# Editing a nanobody against wheat peroxisome biogenesis protein 22

A phenylalanine on a helix, lying near two leucines and surrounded by acidic side chains, marked the site studied on peroxisome biogenesis protein 22 from Triticum.

Target sequence: MWEELFQVTCRLLGVILEETTPEELQNHVTVKPSVLEVLLEIAKICDVYLMEHVLDDESEEKVLSALSEAGLFTSGGLVREKVLFCSTEIGRTSFVRQLEPDWHIDSSPEIVHQLSVRLKRAVAW

Starting nanobody (VHH): QVQLVESGGGLVQPGGSLRLSCAASGIISRIYVMGWYRQAPGKQRELVARSFSGGTTKYADSVKGRFTISRDNDKSTVYLQMNSLKPEDTAVYYCNILYTSSKGGNLEDSWGQGTQVTVSS

Predicted starting complex, target first:
Amino acid sequence: MWEELFQVTCRLLGVILEETTPEELQNHVTVKPSVLEVLLEIAKICDVYLMEHVLDDESEEKVLSALSEAGLFTSGGLVREKVLFCSTEIGRTSFVRQLEPDWHIDSSPEIVHQLSVRLKRAVAW
Amino acid sequence: QVQLVESGGGLVQPGGSLRLSCAASGIISRIYVMGWYRQAPGKQRELVARSFSGGTTKYADSVKGRFTISRDNDKSTVYLQMNSLKPEDTAVYYCNILYTSSKGGNLEDSWGQGTQVTVSS
């Protein structure tokens, strides 16, 4: 039995991760400690999807490993299948538009502005 | 390129039921969303139901309680069970998926050709 939940999409770079560029993800991935606890609380009551532009398969694996080691997948609401990757920023914004979440959290004020025309709320961090 | 094959449409009386199916085939790495939209003559295409990876579903208000979306991830197939059909449900129903064709690839969407549902006495 499926329930309709409040849906949130959230960019990784500069929001959940210390890194701000896809190139940095080729070398290392650092989860912000201050954000992890908040994200896990949100995931208990919302349907949360995480998304990011990555340059290669290795970066994708590094991100998933870092999120797993930080404990993101250990309890309620967040599973690996809700972490989405794409090869361009346009692909990432197109996904947000097609998913039509209730809220979108992004590190780019320009993207937040572009999306605010279609979403109930887009928030820059 | 991904191909979507819809089936299950037809003519039905008010109060009747139909089950739509949509099977995706082609080069697919991962499917993120599968859903149904509909378009009646002279109207804009509208969302009917969506099924997200991870199990969350969303429905248009006009179909809540009457329609049920489900998916079989192993077969890349989405279903729409339509019960208590009304004349206003008459439309062409389109299947839609949001997917990637390669690991790390861009998100893409694909649409079916549509299947007609007509609810008339």

Every structure and binding effect here came from computation, not measurement. Residues are numbered sequentially along each chain, not by an antibody scheme.

At the start, the binder's Tyr32 and Leu107 rested against that phenylalanine, target Phe95. CDR1 also reached target Glu81, CDR2 lay across target Gln7, Asp47, Tyr49 and Leu99, and CDR3 extended to target Asp57, Glu60 and Ser87. Each mutant was built from, and compared with, the best design so far, called the working design.

## L98F/D109K

In CDR3, Leu98 grazed target Phe95 and Gln98, and Asp109 lay against the same glutamine. Replacing both was computed to be unfavorable. The mutant could not be placed reliably on the target, so neither the added bulk nor the charge reversal could be singled out.

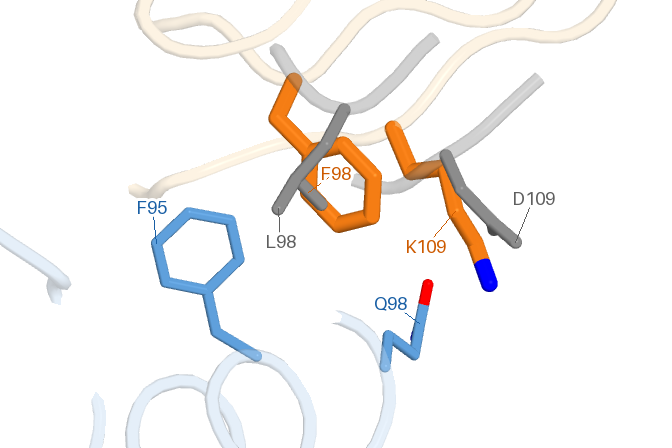
L98F/D109K near target Phe95 and Gln98, with old side chains gray, new ones orange and target residues blue. Throughout, dashed lines are the polar contacts of just the one model drawn; a bond that most other predictions lack is treated as absent in the text.

## G54Q

Gly54 in CDR2 made only passing contact with target Lys82. Glutamine here gave a predicted loss. No dependable binding geometry emerged; the loop may have needed glycine's small size or flexibility.

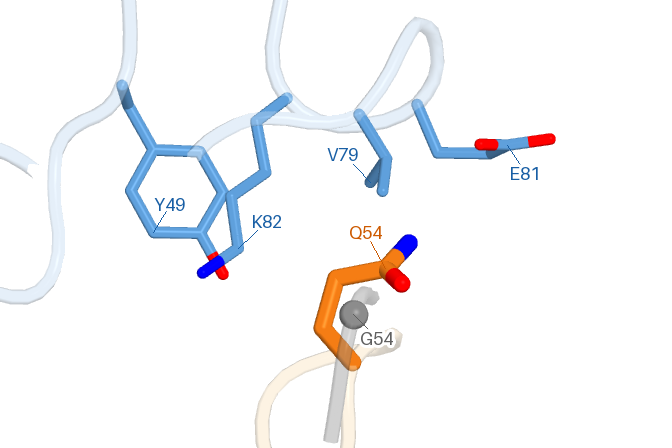
G54Q with target Tyr49, Val79, Glu81 and Lys82.

## R30N/Y32M

In CDR1, Arg30 leaned on target Glu81 and hydrogen-bonded to its backbone, while Tyr32 covered target Leu84 and Phe95. The pair of edits was predicted to be harmful. The mutant's placement was uncertain, and losing the arginine's reach, the aromatic ring or both could have been responsible.

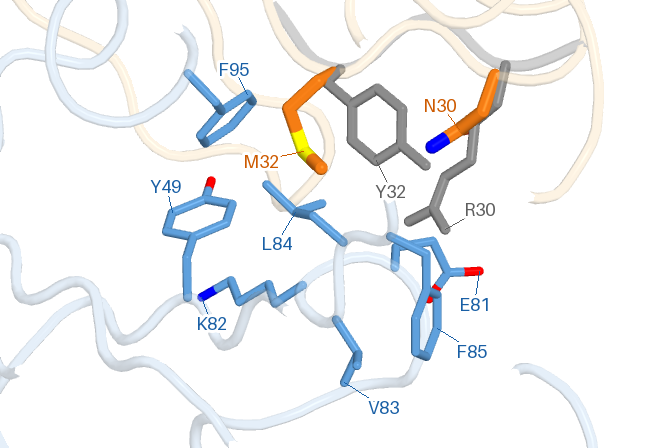
R30N/Y32M laid onto the earlier design's pose, near target Glu81, Leu84 and Phe95.

## R30G

This edit removed only the Arg30 side chain, the partner of target Glu81. A large predicted loss followed. Although no trustworthy complex was obtained, the result suggested that the arginine mattered, and glycine may also have loosened CDR1. The starting sequence remained the working design.

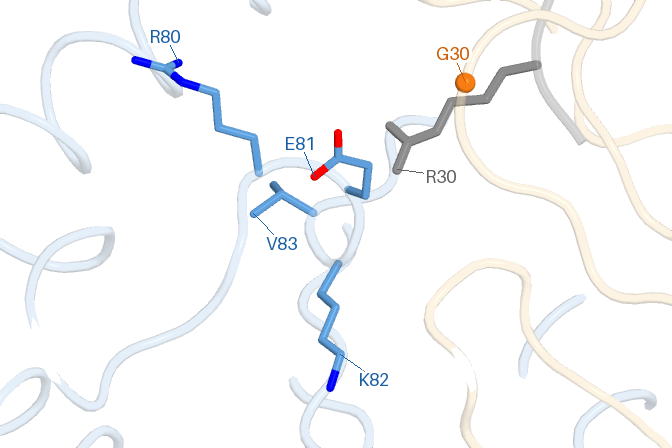
R30G beside target Arg80, Glu81, Lys82 and Val83.

## G104L

Gly104 in CDR3 used its backbone to hydrogen-bond with target Glu60 and Ser87. Leucine was computed to be favorable and entered the working design.

The new side chain settled against target Val54, Asp56 and Asp57, and the backbone still bonded to target Ser87. Leucine probably covered surface that glycine had left exposed. Elsewhere, binder Arg30 traded its hydrogen bond to target Glu81 for a salt bridge with target Glu60, and binder Lys58 bonded to the backbone of target Glu100.

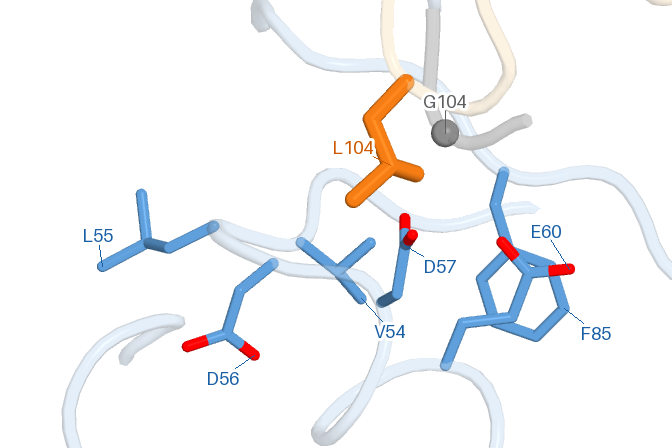
G104L among target Val54, Asp56, Asp57, Glu60 and Phe85.

## N106Y

Asn106 in CDR3 was hydrogen-bonded to target Ser87. Tyrosine was predicted to be harmless but no improvement, and was not kept. Its ring lay on target Thr88, so the added packing may simply have offset the lost polar contact.

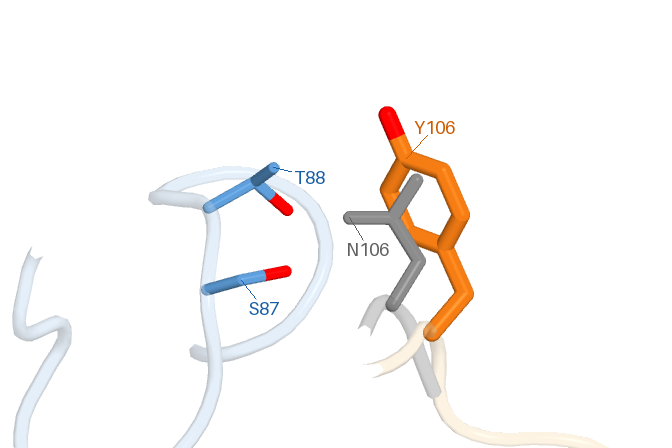
N106Y next to target Ser87 and Thr88.

## F52M/L98N

Phe52 in CDR2 sat against target Gln98 and Leu99, while binder Leu98 skimmed target Phe95 and Gln98. The mutant showed a predicted loss and was dropped. Met52 contacted target Tyr49 and Leu99, Asn98 hardly reached the target, and binder Lys58 lost its hydrogen bond to target Gln7. A flexible chain may have replaced the ring poorly, but the edits were not separated.

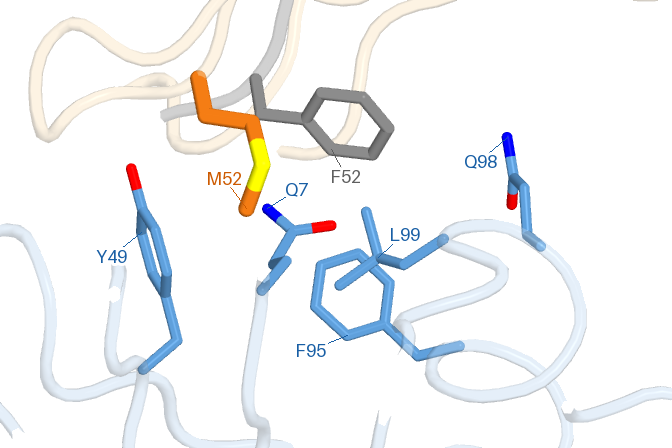
F52M with target Gln7, Tyr49, Gln98 and Leu99.

## L107P

In the working design, Leu107 of CDR3 touched target Gly91. Proline brought a predicted gain and was carried forward. It fitted against Gly91, Ser94 and Phe95 on the target helix. The compact ring plausibly suited the shallow space over the glycine while also restraining the loop.

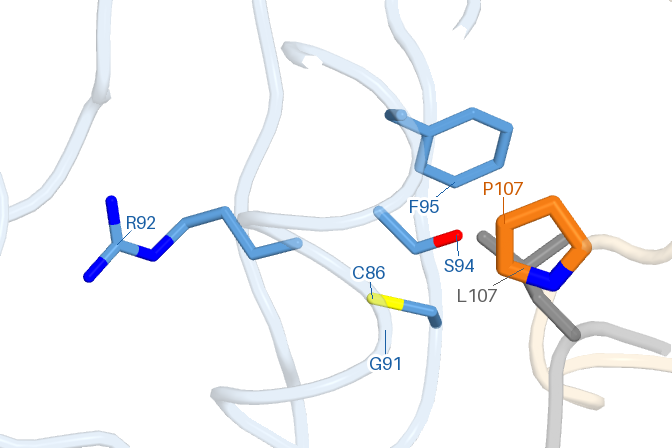
L107P beside target Gly91, Ser94 and Phe95.

## Y59F/N106Y

Tyr59 in CDR2 only brushed target Glu4, and binder Asn106 now bonded to target Thr88 and touched Gly91. Together the edits were predicted to be helpful, and both joined the working design.

Phe59 remained peripheral, Tyr106 spread over target Ile90, Gly91 and Ser94, and binder Arg50 gained a salt bridge with target Glu100. N106Y alone had been neutral, so the newly adjacent Pro107 may have positioned the ring on the helix. A contribution from Y59F could not be excluded.

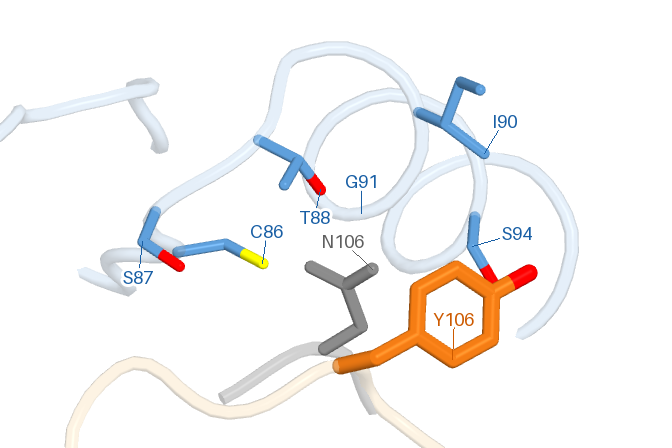
N106Y with target Thr88, Ile90, Gly91 and Ser94.

## F52Y/T57I

In CDR2, Phe52 contacted target Gln7 and Leu99, and Thr57 scarcely reached target Glu4. Predicted binding was essentially unchanged, and neither edit was retained. Tyr52 preserved the ring contacts and added hydrogen bonds to target Gln7 and the Leu99 backbone. Those bonds may only have repaid the cost of taking a hydroxyl out of water. Ile57 stayed at the margin.

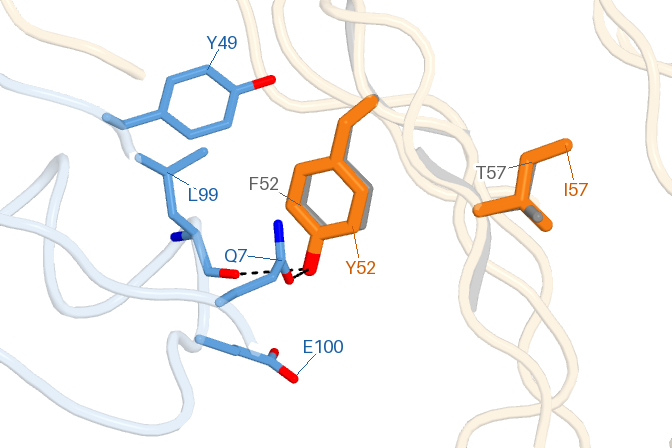
F52Y/T57I near target Gln7, Tyr49, Leu99 and Glu100.

## R30S/L104W

Binder Arg30 was again bonded to the backbone of target Glu81, and binder Leu104 nestled among target Val54, Asp56, Phe85, Cys86 and Ser87. This mutant was computed to be strongly unfavorable and was discarded.

Ser30 made no lasting contact, whereas Trp104 kept leucine's partners and added target Asp57 and Glu60. Given the R30G result, losing the arginine was a likely cause, although tryptophan may also have crowded its site.

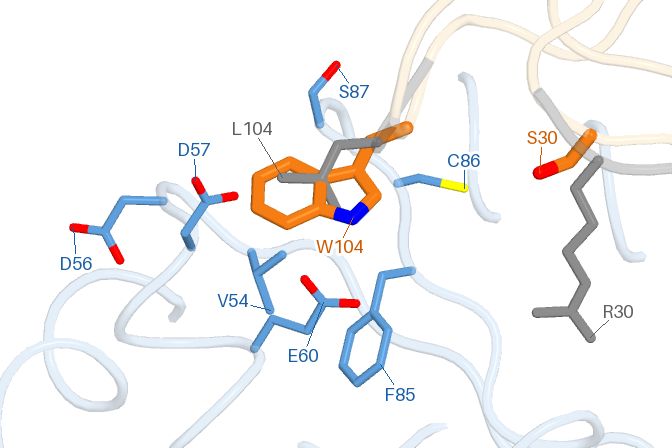
R30S/L104W with target Val54, Asp57, Glu60, Phe85 and Ser87.

## S53G

Ser53 in CDR2 by now had only a faint contact with target Tyr49. The change to glycine was computed to be neutral, leaving the working design as it was. Gly53 was similarly marginal, which suggested that the serine hydroxyl contributed little.

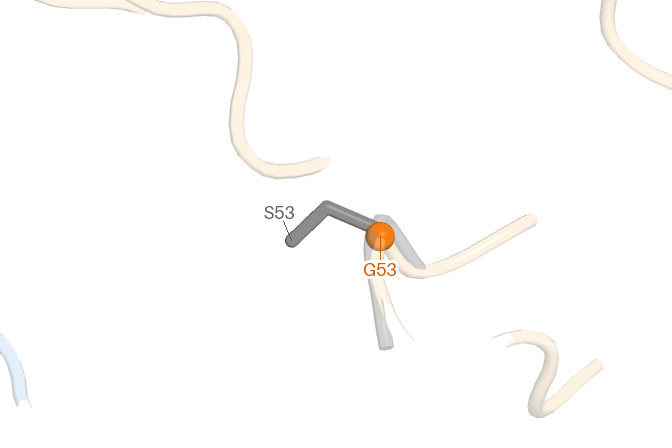
S53G, with no target residue close enough to be drawn.

## S53I/K58R

Ser53 grazed target Tyr49, while Lys58, also in CDR2, lay along target Glu4 and Gln7 and hydrogen-bonded to the latter. The result was a predicted gain, and both edits were adopted.

Ile53 reached target Glu81. Arg58 kept lysine's contacts and added a hydrogen bond to the backbone of target Leu5 and a salt bridge with target Asp102. Arginine's broad, positive guanidinium group can engage several acceptors at once, which probably suited this acidic edge, but either edit could have supplied the gain.

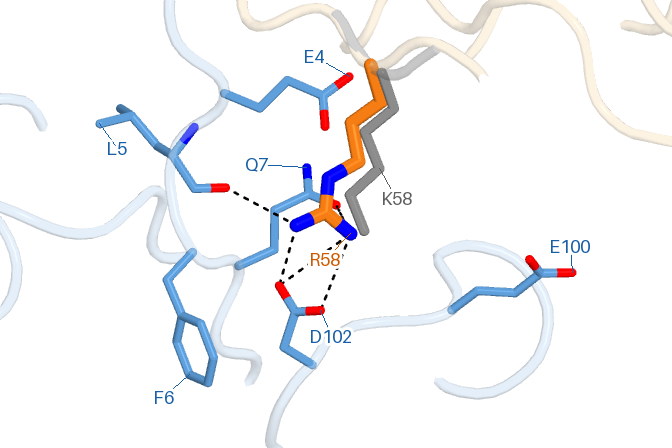
K58R among target Glu4, Leu5, Gln7 and Asp102.

## G105Y

Gly105 in CDR3 lightly touched target Cys86. Tyrosine was predicted to be very harmful and was rejected. It merely skimmed target Phe85, Cys86 and Ser87, while binder Tyr106 lost contact with target Ile90 and Ser94. The glycine probably allowed a turn that kept its neighbor seated.

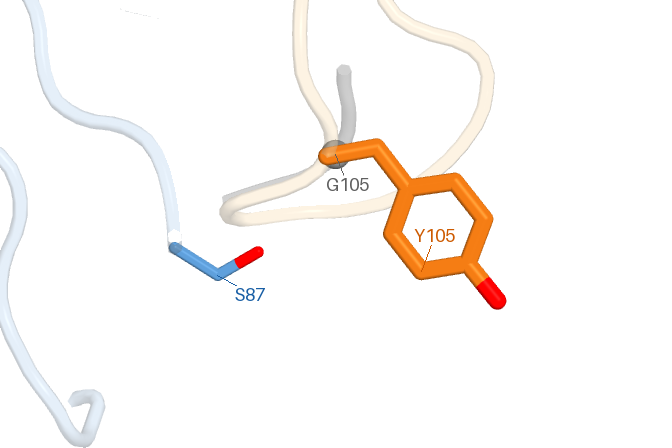
G105Y beside target Ser87.

## R50N/P107F

Arg50 in CDR2 hydrogen-bonded to the backbones of target Gln98 and Leu99, and binder Pro107 rested on target Gly91, Ser94 and Phe95. Changing both produced a large predicted loss, so the working design stood.

Asn50 made neither bond, Phe107 missed target Phe95, and the nanobody shifted, pulling its Phe52 off target Gln7 and Tyr49. Asparagine may have been too short, phenylalanine too bulky, or both.

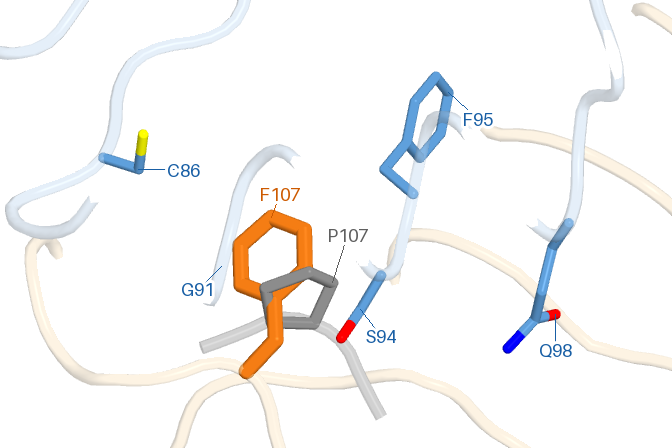
P107F with target Gly91, Ser94, Phe95 and Gln98.

## T57Y/D109Q

Binder Thr57 and Asp109 lay at the fringe, just reaching target Glu4 and Gln98, respectively. The edits were predicted to be harmless, with no gain, and were not carried forward. Tyr57 stayed peripheral. Gln109 packed against and hydrogen-bonded to target Gln98, but binder Arg58 lost its bond to target Gln7, perhaps cancelling any benefit.

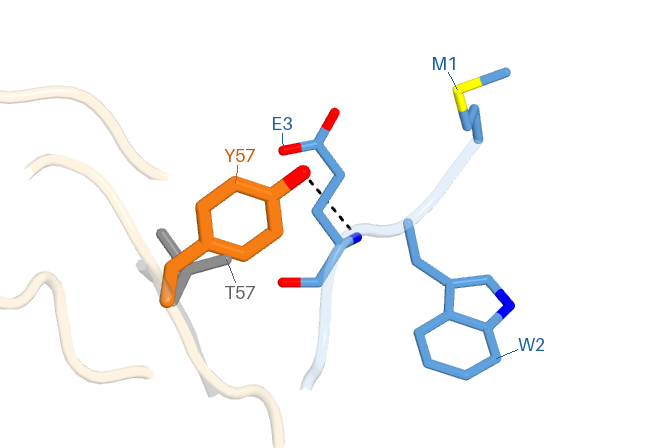
T57Y near target Met1, Trp2 and Glu3.

## The design with S53I/K58R/Y59F/G104L/N106Y/L107P

The best design overall carried these six edits. It showed a large predicted gain over the start, and its interface was modelled with confidence.

Final sequence: QVQLVESGGGLVQPGGSLRLSCAASGIISRIYVMGWYRQAPGKQRELVARSFIGGTTRFADSVKGRFTISRDNDKSTVYLQMNSLKPEDTAVYYCNILYTSSKLGYPEDSWGQGTQVTVSS

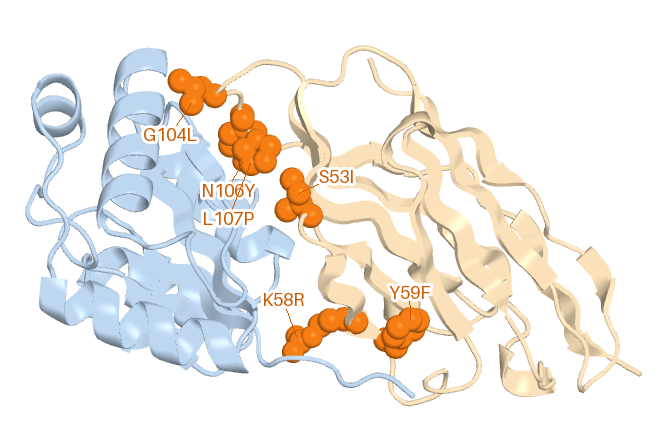
The final complex, with the target pale blue, the binder pale orange and side chains that differ from the start as orange spheres.

## What this target wanted from a binder

In CDR3, the predictions favored a leucine at 104 against target Val54, Asp56, Phe85 and Cys86, with its backbone bonded to target Ser87. They also favored glycine at 105, followed by tyrosine and proline to cover the target helix from Ile90 to Phe95. Of the adopted edits, only G104L and L107P were computed to help as single changes.

In CDR2, the favored design placed arginines at 50 and 58 to reach the target's backbone oxygens and Asp102, an aromatic ring at 52 against target Leu99, and isoleucine at 53 beside target Glu81. Binder Tyr32 still covered target Leu84 and Phe95, while binder Thr56 and Lys64 held target Asp47 and Glu4, respectively.

The predictions argued against enlarging binder Gly54 or Gly105, and against replacing binder Arg30: every mutant lacking it fared worse, even though it was not among the final design's main contacts. Paired edits that removed the binder's ring at 32 or 52, shortened Arg50 or put a lysine at 109 were also unfavorable, with the blame unresolved. Mutants with extra hydrogen bonds from positions 52 or 109 brought no predicted gain, so added contacts alone were a poor guide to a better design.